# Designing an antibody Fv against Arabidopsis SWAP1

The target is SWAP1, the SUPPRESSOR-OF-WHITE-APRICOT/SURP RNA-binding domain containing protein 1 of Arabidopsis thaliana, possibly represented here by a single domain. The site is mostly helical and mixes charged side chains with aromatic and aliphatic ones.

Target sequence: LPADVAMELNGVLGNLNGTKESIKSAKIWFMQRSPFAPALAEALRDRVFAMDDSDRQMHIVYLANDILFDSLQRRTNLHEFDNEALAFRPILGSMLGRIYHFPQNKEENQSRLEKILQFWASKEVFDQDTISSLEKEMKSGP

Starting Fv: VH: QVQLQESGPGLVKPSQTLSLTCTVSGYSFTDYYIHWVRQAPGQGLEWMGSINPSGGYTSYNQKFKDRLTISKDTSKNQVVLTMTNMDPVDTATYYCARDLYFGQYYFDYWGHGTLVTVSS VL: DIVMTQTPLSLPVTPGEPASISCRASQSVSSYLAWYQQKPGQAPRLLIYDASNRATGIPPRFSGSGYGTDFTLTINNIESEDAAYYFCQQYDNWPYTFGEGTKVEIK

Modelled complex:
Amino acid sequence: LPADVAMELNGVLGNLNGTKESIKSAKIWFMQRSPFAPALAEALRDRVFAMDDSDRQMHIVYLANDILFDSLQRRTNLHEFDNEALAFRPILGSMLGRIYHFPQNKEENQSRLEKILQFWASKEVFDQDTISSLEKEMKSGP
Amino acid sequence: QVQLQESGPGLVKPSQTLSLTCTVSGYSFTDYYIHWVRQAPGQGLEWMGSINPSGGYTSYNQKFKDRLTISKDTSKNQVVLTMTNMDPVDTATYYCARDLYFGQYYFDYWGHGTLVTVSS
Amino acid sequence: DIVMTQTPLSLPVTPGEPASISCRASQSVSSYLAWYQQKPGQAPRLLIYDASNRATGIPPRFSGSGYGTDFTLTINNIESEDAAYYFCQQYDNWPYTFGEGTKVEIK
């Protein structure tokens, strides 16, 4: 990940909060850097692990959700994952698992994460086998 | 049976502060953003601002940011609009509306609105 | 702010016939466009989201189309209960903005 892109990401995440405006602004920034999507997705997962506040962790999940819906609308082959879906698939299980098992707001966040997975299934962001795998990965944490 | 219900005074004098309450039921309060939208008589709709009731984060239309505050009371399933220095041009029907916390940017349920008249 | 322009502002219709309402954005809003119906004394009702998807419970005579700057709401086989105020809303950028609305009246 180039140093200038990494520095910009830190600024974007520093401005991220629970407003839809901030989440959409961060999504626009991310989508403009689509060639870096795998490294950026890993950085988002790593930021979730470093956070001690489940509200802020959930903001990053909502950012991931916005990115996945923007990229879904650009998908040229409905039977293949788009660039951002491919970039996020390997890190989503551990990212969601970190939040799923985090003690702050645990029951509420567990419900929200299960709803998000079902939402992704219903919109075909990922196929059902992938959703089932993500759910298993999310729940299997410590 | 999602319901949103606005309540508050129907009449406010110029320069006074308006306080409106949106009370919600039929769903989990913290799952949905609440927005305030107003409609002056014979005019179009104007988005005022929103709140994320999970963390209390707010966004405001720049037009109103100096006099508008949106807040919440989770124990009562309520969102409160407070607007200072009311003027007769602020006469409108005020609606609360919800959008889904993720993957949805439109308003699936609205309250019935409450008319606020600003006059001496 | 993104300006949403609706035409026509008033639309007299005959039951059983189609009607169309246009909404034009001052810049591209992609597909982030919703349509609402509002009857006198009632809350607005979501008809169409993401430009073309009908909301739950909306009859198939309502359809939406468009992308970018030009959008259309079509009501096929107008019924007397469709007399209402209709408006579009963009949600691509803040602040959210609305069209001026179209009053649909039965002739």

All structures and binding outcomes here come from computation, not experiment. Binder residues carry H: or L: for the heavy or light chain, target residues have no prefix, and numbering is sequential along each chain.

In the starting model, H:D99 pairs with K20, H:D31 with R112 and K115, and L:D92 with K24, while H:F102 rests against Y62, K115, I116 and F119. Each mutant is built on and compared with the incumbent, the best design so far.

## 1. L:Y32W

Predicted affinity following L:Y32W is maintained, and the starting design remains the incumbent. The CDR-L1 tyrosine only grazes K27, D70 and Q73, whereas tryptophan settles against D70 and Q73. Hydrogen bonds also appear from L:D50 to Q73 and from L:W94 to E21, yet the extra contact brings no clear benefit.

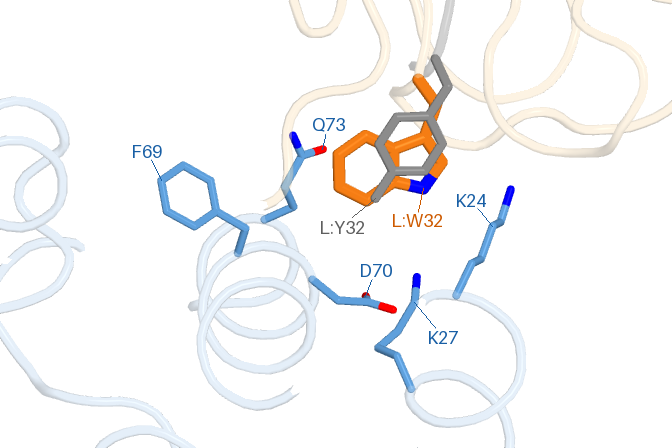
L:Y32W near K27, D70 and Q73, with the old side chain in gray, the new one in orange and target residues in blue. These views use one predicted model apiece and draw its polar contacts as dashes; the discussion ignores those that don't recur across predictions.

## 2. L:D92I

Owing to L:D92I, the modelled complex weakens sharply, and the mutation is dropped. The CDR-L3 aspartate holds K24 through a salt bridge and a backbone hydrogen bond. Isoleucine removes the charge and branches close to the backbone, either of which could hurt, but the mutant cannot be placed reliably enough to read its contacts.

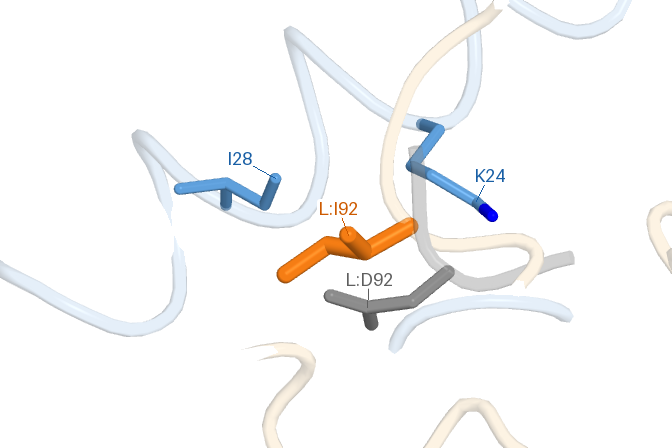
L:D92I beside K24 and I28.

## 3. L:W94Y

For the L:W94Y mutant, predicted affinity declines slightly, so tryptophan stays. Its indole, in CDR-L3, lies across K20, E21 and K24, while tyrosine keeps only E21. Reduced coverage of the lysines may explain the small loss.

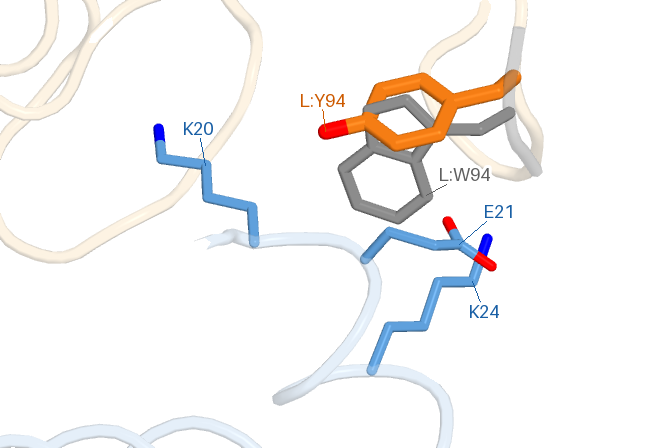
L:W94Y with K20, E21 and K24.

## 4. H:Y57D

Computationally, the binder carrying H:Y57D binds far more favorably and becomes the incumbent. The CDR-H2 tyrosine leans on N17, G18 and H59. Aspartate gives up H59, stays against the loop and adds a hydrogen bond to the G18 backbone. Elsewhere, H:Y101 gains a hydrogen bond to the R112 backbone. A smaller polar side chain plausibly fits this target loop better than a bulky ring.

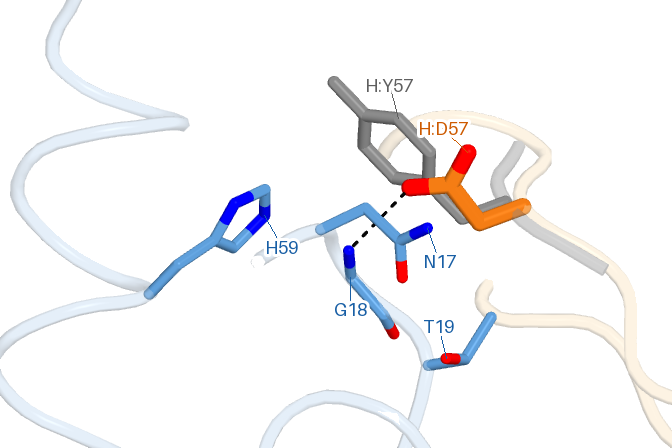
H:Y57D with N17, G18, T19 and H59.

## 5. L:W94Q

Following L:W94Q, predicted affinity decreases relative to the incumbent, which is kept. Glutamine hydrogen-bonds to E21 but loses the packing against K20 and K24. Hydrogen bonds from H:T30 to R112, H:S59 to E21 and H:L100 to K20 also disappear. Together with L:W94Y, this suggests that covering the lysines' hydrocarbon stems matters more than adding a polar bond.

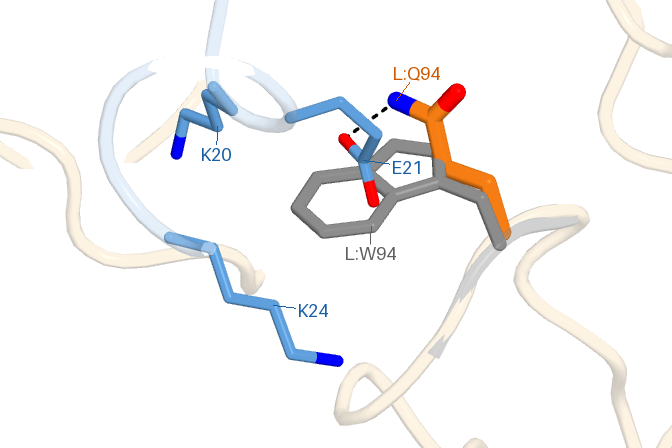
L:W94Q beside K20, E21 and K24.

## 6. H:S54R, H:D57T and L:W94F

With H:S54R, H:D57T and L:W94F, the modelled complex stays about as strong as before, and the incumbent stands. In CDR-H2, serine hardly reaches the target, whereas arginine forms salt bridges with D55 and E108 and a hydrogen bond to N109, though it approaches the positive R112. Threonine bonds to the backbone of N17 instead of G18, and phenylalanine covers K20 and E21 but not K24. Gains and losses may cancel.

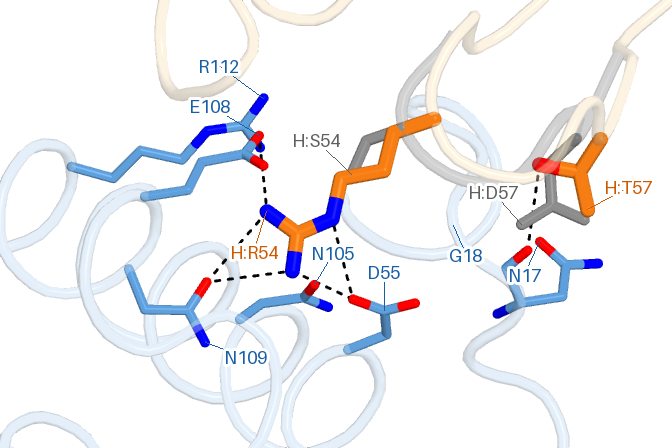
H:S54R and H:D57T among N17, G18, D55, E108, N109 and R112.

## 7. L:D92E and L:W94F

For the mutant with L:D92E and L:W94F, predicted affinity improves, and both mutations enter the incumbent. This time phenylalanine spans K20, E21 and K24, as tryptophan does. Glutamate loses the aspartate's bonds to K24 and sits near the negative D70, which hardly explains a gain. New packing in CDR-H3, of H:D99 against K20 and H:Y105 against K24 and D66, might account for it. Neither mutation can be credited alone.

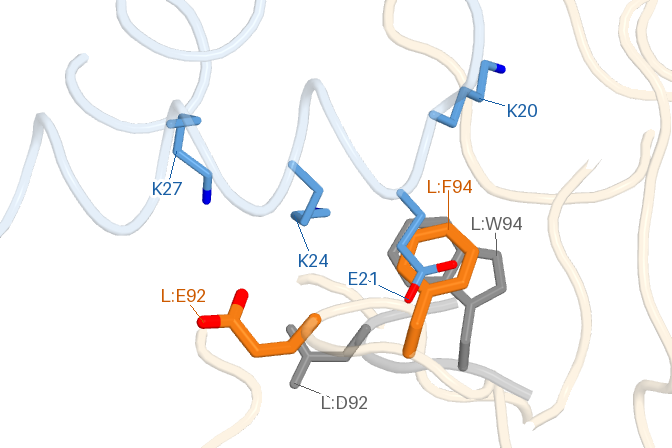
L:W94F and L:D92E with K20, E21, K24 and K27.

## 8. H:Y101W, H:G103K, L:Y32N, L:Y49E and L:N93L

Computationally, the binder carrying H:Y101W, H:G103K, L:Y32N, L:Y49E and L:N93L binds less favorably than the incumbent and is set aside. In CDR-H3, tryptophan extends beyond Y62 and R112 to M58, V61 and I116, and lysine reaches F119. However, L:Y32N gives up packing against F69 and D70 and a hydrogen bond to D70. Framework residue L:49 loses its faint contact with K123, and L:93 remains peripheral. Losing the L:32 ring is a plausible cost, but the effects cannot be separated.

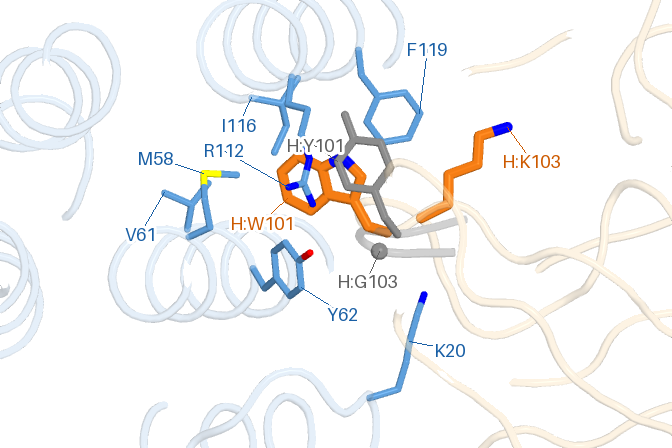
H:Y101W and H:G103K among K20, M58, V61, Y62, R112, I116 and F119.

## 9. H:S28D, H:S54R, H:D57Q, H:Y101F and L:E92D

Predicted affinity following H:S28D, H:S54R, H:D57Q, H:Y101F and L:E92D increases slightly, making this mutant the incumbent. H:R54 again engages D55, E108 and N109, where serine offers little. H:Q57 lies against N17 and G18 without the aspartate's hydrogen bond. H:F101 keeps Y62 and R112 and adds K115, but loses the bond to the R112 backbone.

The restored L:D92 avoids the close approach to D70 yet only brushes K24 and I28, and H:28 has no stable contact before or after. The arginine's salt bridges may help, though no mutant tests them alone.

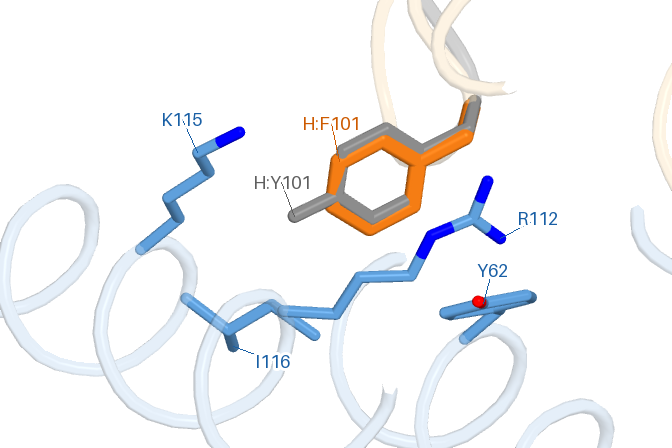
H:Y101F with Y62, R112, K115 and I116.

## 10. H:N52Q, L:N53D and L:D92E

With H:N52Q, L:N53D and L:D92E, the complex is predicted to hold about as before, so none is kept. In CDR-H2, glutamine moves the asparagine's hydrogen bond from the G18 backbone to that of N17. In CDR-L2, the previously idle L:53 gains a salt bridge with K123, while L:92 stays marginal. Packing lost from H:Q57 on G18 and L:F94 on K24 may offset the new ion pair.

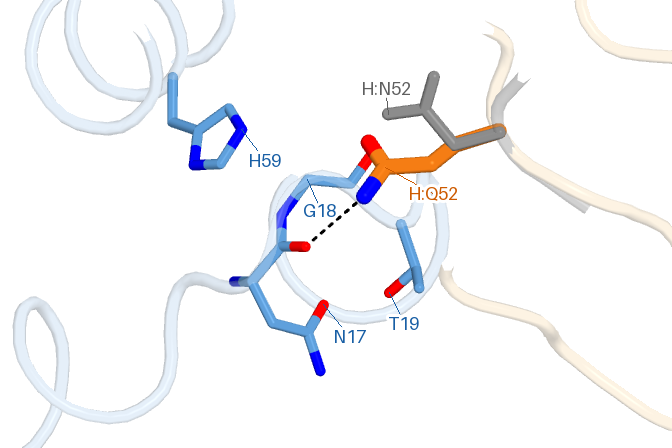
H:N52Q near N17, G18, T19 and H59.

## 11. L:N53D and L:D92E

For the mutant with just L:N53D and L:D92E, predicted affinity holds steady and the incumbent is unchanged. L:D53 now only skims K123, so its salt bridge seems unreliable. Neither acid at L:92 grips K24, consistent with their being roughly interchangeable in this background.

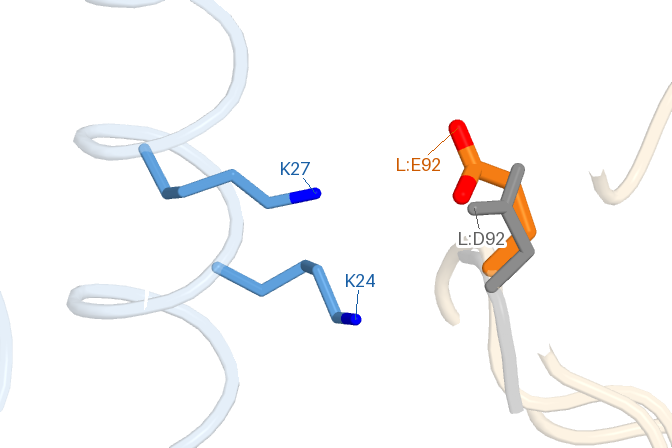
L:D92E beside K24 and K27.

## 12. L:D92Y

Computationally, the binder carrying L:D92Y binds less favorably than the incumbent, so aspartate stays. The position goes from glancing contact to a backbone hydrogen bond with K24, and other contacts appear at E21, E108 and K123, but L:Y32 comes off F69. As with isoleucine, removing negative charge near K24 may be costly, here even without a direct salt bridge to lose.

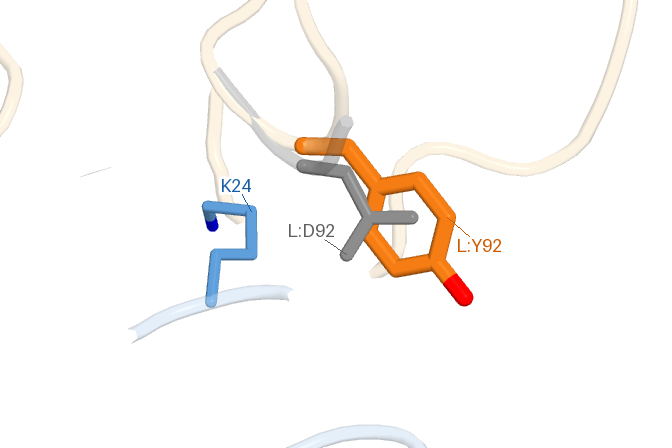
L:D92Y next to K24.

## 13. L:S30D and L:D92E

Following L:S30D and L:D92E, predicted affinity decreases, and both are discarded. The CDR-L1 serine has no lasting contact, whereas aspartate pairs with R74 but also sits close to D70. L:E92 scarcely meets K24. Elsewhere, H:R54 loses its bridge to D55 and L:F94 its packing against K24. Since L:D92E is tolerated in other combinations, repulsion between L:D30 and D70 is a reasonable, unproven suspect.

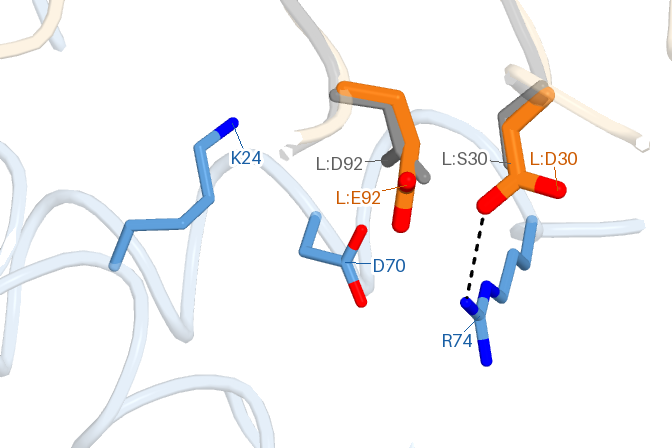
L:S30D and L:D92E with K24, D70 and R74.

## 14. H:D99Y

Owing to H:D99Y, the modelled complex weakens greatly, and the incumbent stays. Tyrosine still touches K20 but cannot replace the CDR-H3 aspartate's salt bridge, and the H:L100 backbone loses its hydrogen bond to the same lysine. A new bridge from H:D28 to K115 does not compensate. K20 is surrounded by binder residues and probably needs a countercharge among them.

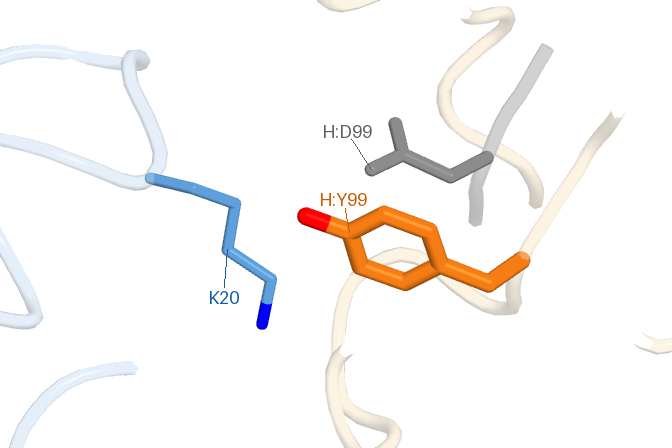
H:D99Y next to K20.

## The resulting design and what SWAP1 wants

The best design is mutant 9, predicted to bind far better than the start, with a confidently modelled interface. Its net mutations are H:S28D, H:S54R, H:Y57Q, H:Y101F and L:W94F.

Final Fv: VH: QVQLQESGPGLVKPSQTLSLTCTVSGYDFTDYYIHWVRQAPGQGLEWMGSINPRGGQTSYNQKFKDRLTISKDTSKNQVVLTMTNMDPVDTATYYCARDLFFGQYYFDYWGHGTLVTVSS VL: DIVMTQTPLSLPVTPGEPASISCRASQSVSSYLAWYQQKPGQAPRLLIYDASNRATGIPPRFSGSGYGTDFTLTINNIESEDAAYYFCQQYDNFPYTFGEGTKVEIK

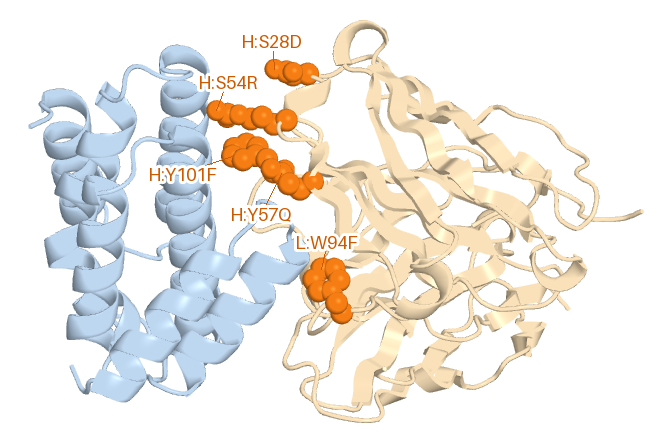
The whole final complex, with the target in pale blue, the binder in pale orange and side chains that differ from the start as orange spheres.

The predictions favor an interface built around K20, with an acid at H:99, backbone hydrogen bonds from H:L100 and H:Q104, and aromatic cover from H:Y33, H:Y105 and a phenylalanine or tryptophan at L:94. Rings at H:101 and H:102 cover the patch around Y62, I116 and F119, and L:Y32 meets F69 and D70.

Toward the edges, they favor a polar, nonaromatic residue at H:57 against N17 and G18, and an acid at L:92 near K24. The best model also pairs H:D31 with R112 and K115, and H:R54 with D55 and E108, although neither position is tested alone.

The changes to avoid are bulky neutral replacements for the acids at H:99 and L:92, glutamine at L:94 and, less certainly, an acid at L:30 or loss of the L:32 ring. Extra contacts often fail to raise predicted affinity, so check what each mutation disturbs elsewhere.